# Mutations in a minibinder against a Dovyalis caffra C2 domain-containing protein

The target is a C2 domain-containing protein from Dovyalis caffra.

Target sequence: MECRPLEITVTSAKDLKDVDVFGKMDVYCIVSIKGDPYKSKQKQQTHVHKDSGPNPLWNFPMKFTIDEAAAQQHRLKIKFKLRAKRMMGDKDVGVVVVPVKELLDAKDRKGLLSYAVKTPAGKMKGTLNFSFNFGEIFNAPTPAKTLDKCGQDMVEPKGGISMVAKPSAYLNKVVKIRHSPKDDWKDRIFD

Starting binder sequence: SDYFDEFLYLMSQQNNILQRKEAETGGSGEEDIDRWTKDPDYQKVNAKINAVLIKIEKEAAAAQ

Predicted starting complex, target first:
Amino acid sequence: MECRPLEITVTSAKDLKDVDVFGKMDVYCIVSIKGDPYKSKQKQQTHVHKDSGPNPLWNFPMKFTIDEAAAQQHRLKIKFKLRAKRMMGDKDVGVVVVPVKELLDAKDRKGLLSYAVKTPAGKMKGTLNFSFNFGEIFNAPTPAKTLDKCGQDMVEPKGGISMVAKPSAYLNKVVKIRHSPKDDWKDRIFD
Amino acid sequence: SDYFDEFLYLMSQQNNILQRKEAETGGSGEEDIDRWTKDPDYQKVNAKINAVLIKIEKEAAAAQ
């Protein structure tokens, strides 16, 4: 089974909906890969940025393994859920959903993006910034259930630097999803 | 641009710090991650990341 490494860095968000009336929000971001038919669902979260208010900053790296066929068949999405940490139960601040295929189709398969955040009420408020970087395809040793996520590390990491190939000519771009999702909310990945 | 390459390098250093902390602690619960991101070495790298992100934003704005 062909797999692809995906590195996501959740860098920051800006101008989020303020869900706390008193004091500043403590915000974190949950990132999950949706649509993978295997039960090893990939879900990670940032630390909480205490007192971030509407402008959290994390710069938190995450590693995922992508089923290449599922991604190419438009079956995979990345969901970013922004939440405020609270004593009586956390509260949703907003969500961003990004098709993995659109990231795979980016020039050089890497970039730094900015997406509009959709609140629970369905309105667009604030932006989420994240980077993505795909690695090279590798074959998992089996298509069987014993590999319930794309196999990582049949190969030991060698040396101190991760085996990340240095991108040579990538231009970074910022993309926003419009408030009213029409055909023009189609993501624009550009430097 | 060279700034995005620098950003990726700094993120790999950040990830190495987190991996080292996980090995030292023997786990990675939510409270562990919160503590590790307050580590001075992590914060030093984070400051460099923020500086390079500003340069990337300036470069992107100039290209518009």

All structures and outcomes here come from computed predictions rather than measurements.

1. With tyrosine in place of Phe4 and glycine in place of Ala60 in the binder, the predicted change in binding is a large decrease from the reference, the best design so far, which remains the starting sequence. Phe4, in helix 1, rests against target Lys110 and Gly111, while Ala60, in helix 3, has no steady partner. The candidate cannot be placed reliably on the target. Either the added hydroxyl or a helix loosened by glycine could be responsible.

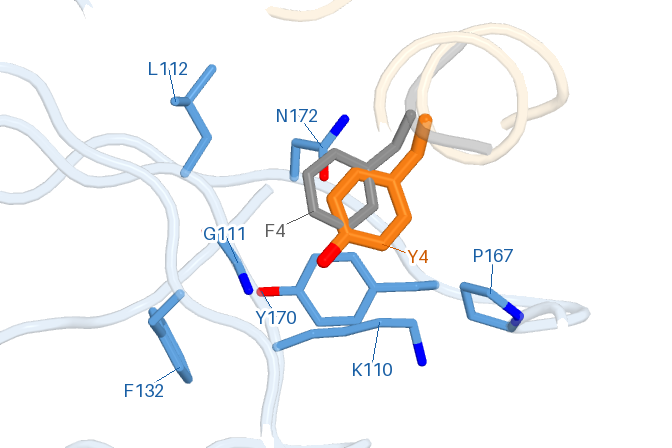
Tyrosine in place of binder Phe4 near target Lys110 and Gly111, with the old side chain gray, the new one orange and target residues blue. The close-ups each come from a single predicted structure, whose polar contacts are dashed; some don't hold up in repeat predictions, and the text doesn't count them.

2. Once alanine is adopted in place of Tyr42, the binder is predicted to hold the target more loosely. This helix 3 tyrosine only grazes target His47, Trp58, Asn59 and Phe60, yet without it no dependable pose emerges. The ring, which is kept, may fill space at the interface or brace the binder's own helices.

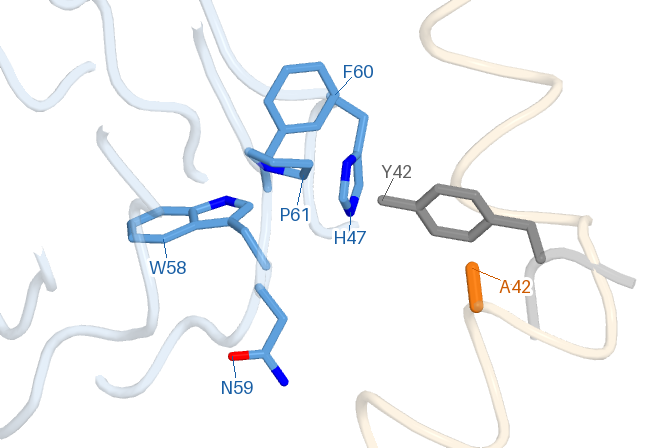
Alanine in place of binder Tyr42, beside target His47, Trp58, Asn59 and Phe60.

3. After receiving asparagine in place of Ser12 and methionine in place of Tyr42, the binder is expected to bind far more loosely. Ser12, in helix 1, has no lasting target contact, and the candidate's placement is uncertain. Methionine may be a poor substitute for the aromatic ring, although its effect cannot be separated from that of the asparagine. Neither is retained.

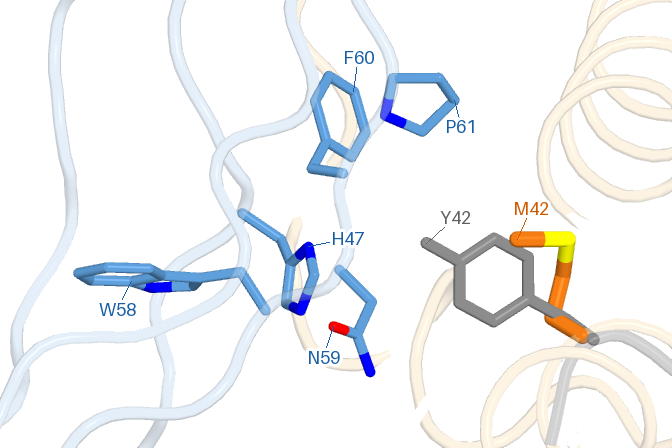
Methionine in place of binder Tyr42, with target His47 and Trp58 through Pro61.

4. For histidine in place of Met11 and tyrosine in place of Leu53, the computed change in binding is a decrease, and the reference stands. Binder Met11 lies against target Thr9 and Pro61 from helix 1, and Leu53 meets target Thr11 from helix 3. No trustworthy model shows the new contacts. A polar imidazole might suit the threonine methyl and proline ring less well than methionine does, but neither mutation is tested alone.

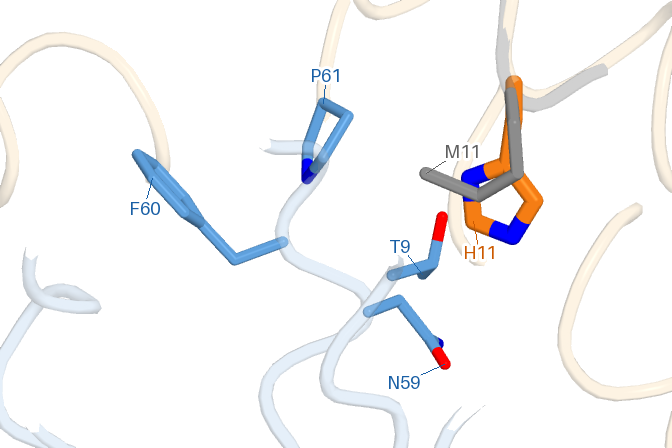
Histidine in place of binder Met11, near target Thr9 and Pro61.

5. Once it carries asparagine in place of Gln14, the binder is predicted to bind more weakly. Gln14, in helix 1, just brushes target Asn59 and Pro61, and the candidate has no reliable pose. Asparagine keeps the amide but is one methylene shorter, which suggests that reach matters. Glutamine stays.

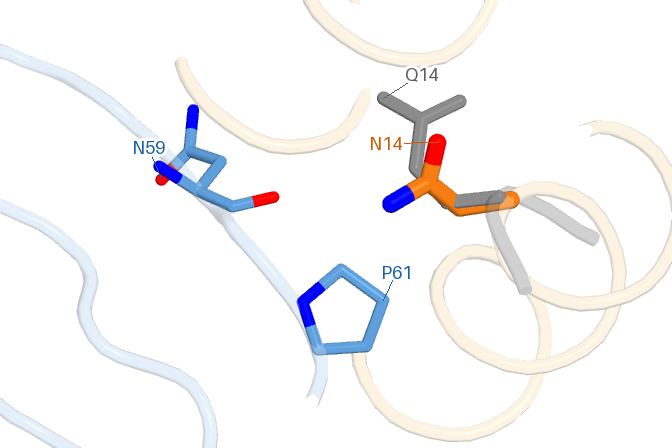
Asparagine in place of binder Gln14, beside target Asn59 and Pro61.

6. After taking methionine in place of Asn15, the binder is expected to bind more tightly. The helix 1 asparagine contacts target Pro61, whereas methionine reaches both Pro61 and Met62, plausibly because a longer, nonpolar side chain suits these hydrophobic neighbours. The pose shifts, and binder Tyr42 gains a hydrogen bond to the backbone of target Asn59. This candidate becomes the reference.

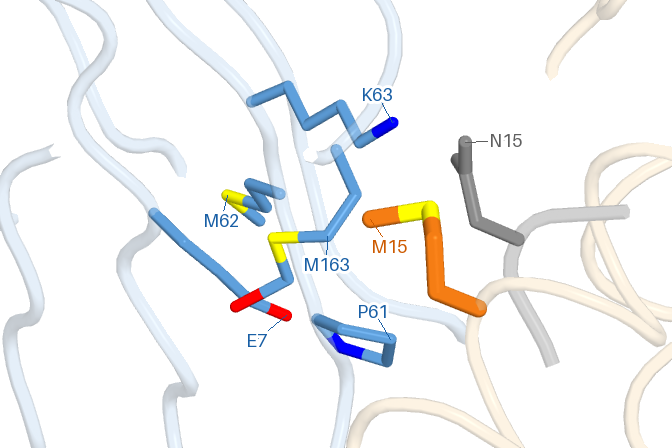
Methionine in place of binder Asn15, with target Pro61, Met62 and Lys63.

7. With arginine in place of Met11, glutamate in place of Asp34 and tyrosine in place of Asn50, predicted binding falls sharply, and all three are dropped. Without a credible pose, the cause can only be inferred. Arginine brings charge to the site facing target Thr9 and Pro61. Tyrosine removes the helix 3 amide that lies against target Leu57 and hydrogen-bonds to Asn59. Binder Asp34, which only skims target His47 and Val48, has less contact to lose.

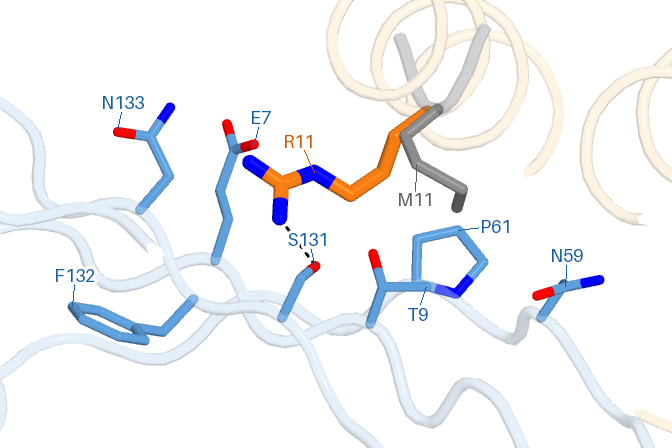
Arginine in place of binder Met11, near target Glu7, Thr9 and Pro61.

8. Once proline in place of Glu30 and asparagine in place of Asp34 are adopted, the binder is predicted to hold the target more tightly. Both lie in helix 2. As the pose shifts, the salt bridge from Glu30 to target Lys85 gives way to contact between Pro30 and target Gln45. Asn34 settles against target His47 and hydrogen-bonds to the Val48 backbone, perhaps because its amide can donate a hydrogen bond where aspartate cannot. The pair enters the reference with the credit undivided.

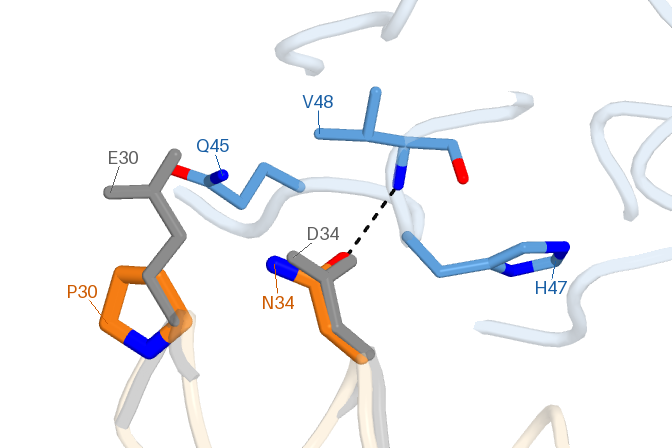
Proline in place of binder Glu30 and asparagine in place of Asp34, with target Gln45, His47 and Val48.

9. After receiving valine in place of Leu53, the binder is expected to bind more loosely. Leucine sits against target Thr11, but in the altered pose valine only grazes target Leu112. The shorter side chain probably fails to span the gap, and its beta branching is also less suited to a helix. The reference is unchanged.

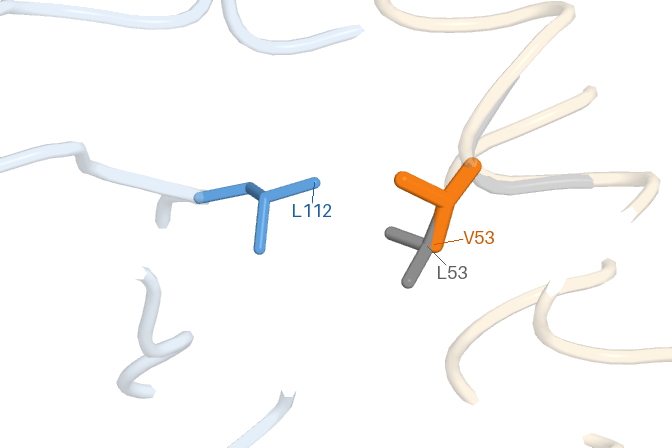
Valine in place of binder Leu53, near target Leu112.

10. For valine in place of Asp5, tyrosine in place of Leu8 and tyrosine in place of Asn46, the computed result is a large loss of binding. In the reference, which is kept, Asp5 has no steady partner, Leu8 lightly touches target Lys110 and Asn133, and Asn46 contacts and hydrogen-bonds to target Asn59. The candidate's position is unresolved. Losing that amide or crowding the interface with rings could each contribute.

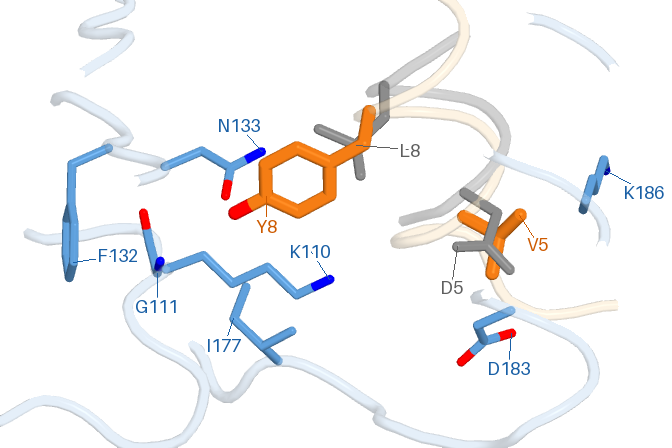
Tyrosine in place of binder Leu8 and valine in place of Asp5, with target Lys110, Gly111 and Asn133.

11. Once it carries leucine in place of Gln14, the binder is predicted to bind much more weakly. Gln14 now rests on target Pro61, whereas leucine scarcely reaches Pro61 or Asn59. The binder shifts, its Thr37 leaves target Phe60, and its Tyr42 loses the hydrogen bond to the target Asn59 backbone. As with asparagine, a shorter side chain seems unable to seat the binder as glutamine does, and the mutation is discarded.

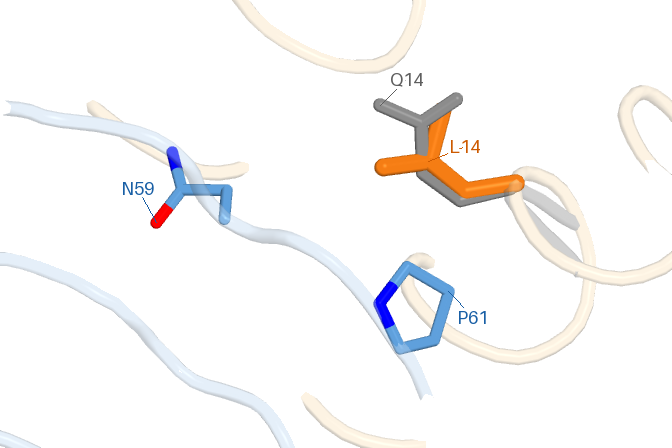
Leucine in place of binder Gln14, beside target Asn59 and Pro61.

12. After taking tyrosine in place of Phe7, leucine in place of Met11 and tyrosine in place of Leu53, the binder is expected to bind more tightly. Phe7, in helix 1, contacts target Thr9, Thr11 and Ser131. In the shifted pose, Tyr7 hydrogen-bonds to target Thr11 and lies against Leu112 and Ser131. Binder Leu11 keeps target Thr9 but loses Pro61, while Tyr53 spans target Thr11 and Leu112. All three join the reference, with their separate contributions unknown. Since Tyr53 is accommodated here, histidine becomes the likelier cause of the decline in candidate 4.

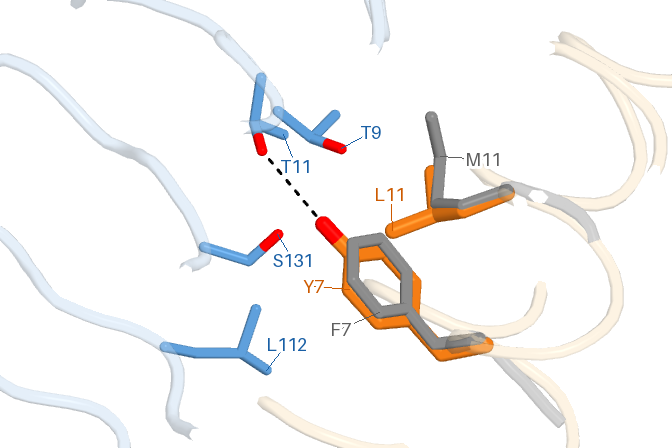
Tyrosine in place of binder Phe7 and leucine in place of Met11, with target Thr9, Thr11, Leu112 and Ser131.

13. With isoleucine in place of Tyr7, tyrosine in place of Leu11 and asparagine in place of Gln19, the predicted change in binding is a large decrease. No dependable pose emerges, and none is kept. The mutations remove the hydroxyl bonded to target Thr11, add bulk opposite target Thr9 and shorten a side chain that touches target Val164. Any of these could unsettle helix 1.

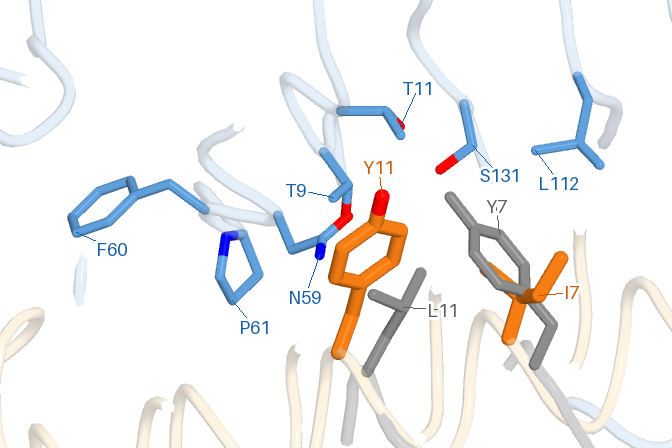
Tyrosine in place of binder Leu11 and isoleucine in place of Tyr7, near target Thr9, Thr11 and Pro61.

14. Once glutamine is adopted in place of Leu18, the binder is predicted to hold the target far more loosely. Both side chains reach target Phe60 and Pro61 from helix 1, but an amide is presumably a poor cover for these nonpolar rings. Elsewhere, binder Asn34 and Tyr42 lose their packing against target His47, and Thr37 parts from target Phe60. Leucine stays.

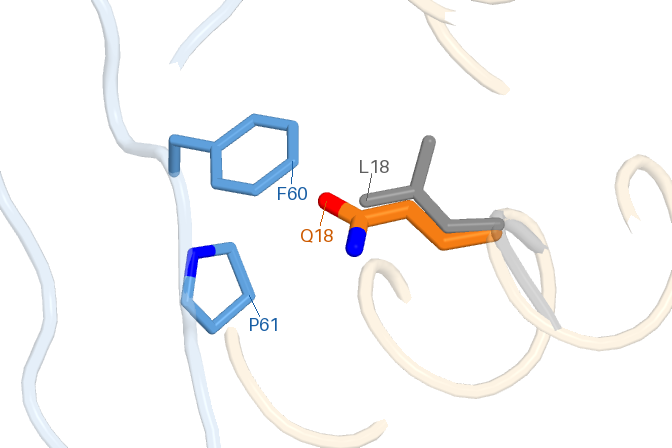
Glutamine in place of binder Leu18, beside target Phe60 and Pro61.

15. After receiving arginine in place of Tyr9 and leucine in place of Ile49, the binder is expected to bind more tightly. The local contacts do not explain this: position 9 has no steady partner before or after, and position 49, in helix 3, stays against target Asn59. The benefit may come from the accompanying shift in pose. Binder Tyr7 gains a hydrogen bond to target Asn59, Tyr53 gains one to target Ser12, and Leu11 reaches target Pro61. In exchange, Tyr7 leaves target Leu112 and Ser131, and Tyr42 leaves target His47. Both mutations pass into the reference.

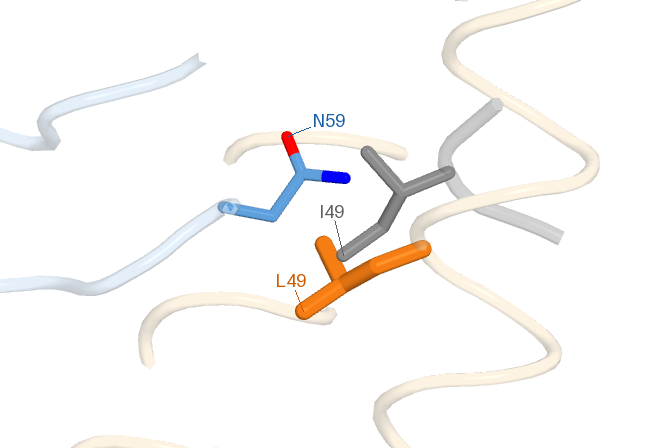
Leucine in place of binder Ile49, beside target Asn59.

16. For aspartate in place of Tyr7, computed binding drops steeply, and tyrosine is retained. Tyr7 lies against target Asn59 and hydrogen-bonds to both it and Thr11, while the candidate cannot be positioned with confidence. Aspartate is probably too short to make these bonds, and burying its charge would be costly.

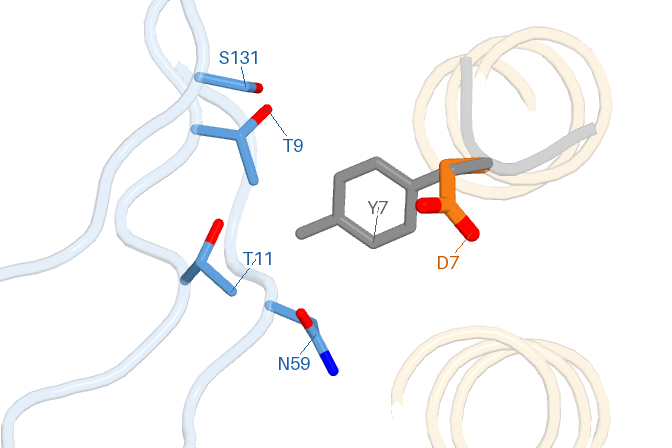
Aspartate in place of binder Tyr7, with target Thr9, Thr11, Asn59 and Ser131.

17. Once it carries proline in place of Glu22, glycine in place of Ala60 and isoleucine in place of Gln64, the binder is predicted to bind much more weakly. Position 22 remains without a steady contact. Ala60 rests on target Val175, but glycine only brushes Val174. At the binder's terminus, isoleucine trades a faint contact with target Lys173 for packing against Val174. The pose moves, so that binder Asn34 packs against target Val48 and Asn46 hydrogen-bonds to target Asn59, while Leu11, Thr37 and Tyr53 lose target Pro61, Phe60 and Ser12, respectively. Proline and glycine may destabilize their helices, and the reference stands.

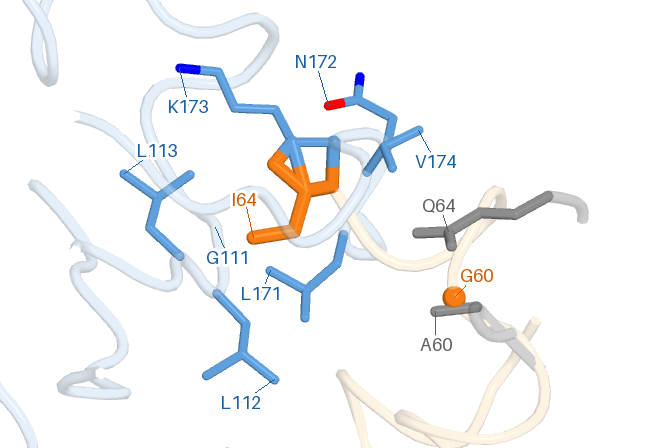
Isoleucine in place of binder Gln64 and glycine in place of Ala60, near target Lys173 and Val174.

18. After taking isoleucine in place of Met15, the binder is expected to bind about as before. Isoleucine keeps target Pro61 and Lys63 and exchanges Met62 for Glu7, suggesting that this site accepts hydrophobic side chains of different shapes. The reference keeps methionine.

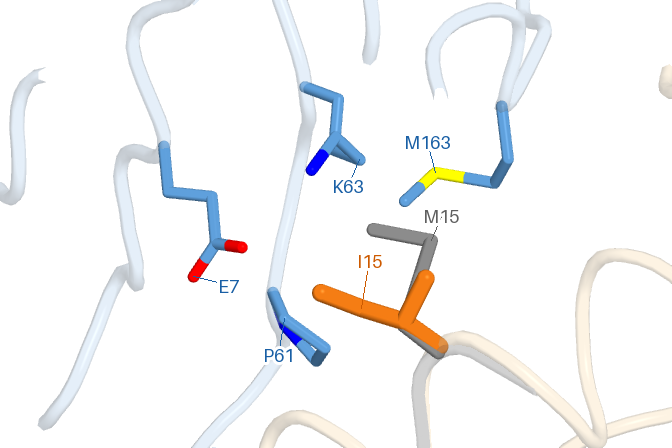
Isoleucine in place of binder Met15, with target Glu7, Pro61 and Lys63.

The best design overall is candidate 15, which has a confidently modelled interface and is predicted to bind far better than the start. Its new residues are Tyr7, Arg9, Leu11, Met15, Pro30, Asn34, Leu49 and Tyr53.

Final binder sequence: SDYFDEYLRLLSQQMNILQRKEAETGGSGPEDINRWTKDPDYQKVNAKLNAVYIKIEKEAAAAQ

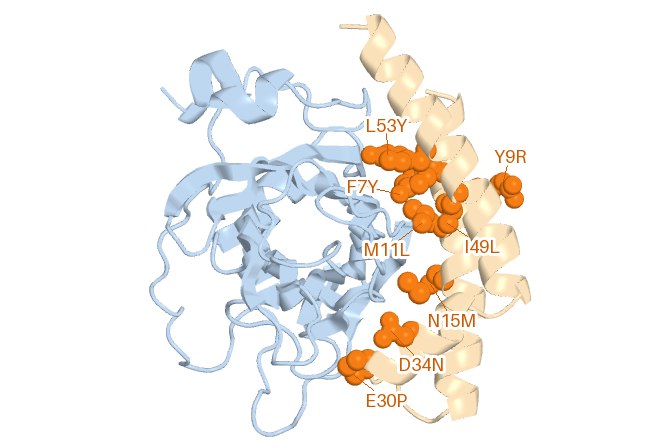
The final complex, with the target pale blue, the binder pale orange and side chains that differ from the start as orange spheres.

The predictions favor a binder that covers target Thr9, Phe60, Pro61 and Met62 with nonpolar side chains from helix 1: leucine or methionine at 11, methionine or isoleucine at 15, and leucine at 18, alongside glutamine at 14. Around target Thr11, Ser12 and Asn59, they favor side chains that combine packing with hydrogen bonds, namely binder Tyr7, Asn50 and Tyr53. In helix 2, Pro30, Ile33, Asn34 and Thr37 cover target Gln45, His47, Val48 and Phe60. Binder Tyr42 is worth keeping despite its light contacts, while support for Phe4, Arg9, Pro30, Asn34, Leu49, Asn50, Tyr53 and the choices at 11 comes only from combined mutations.

The predictions disfavor a polar amide at binder position 18, a short acid at 7, and shorter side chains at 14, 42 or 53. Less certainly, because other mutations accompany them, they also disfavor charged or aromatic residues at 11, proline at 22 and glycine at 60.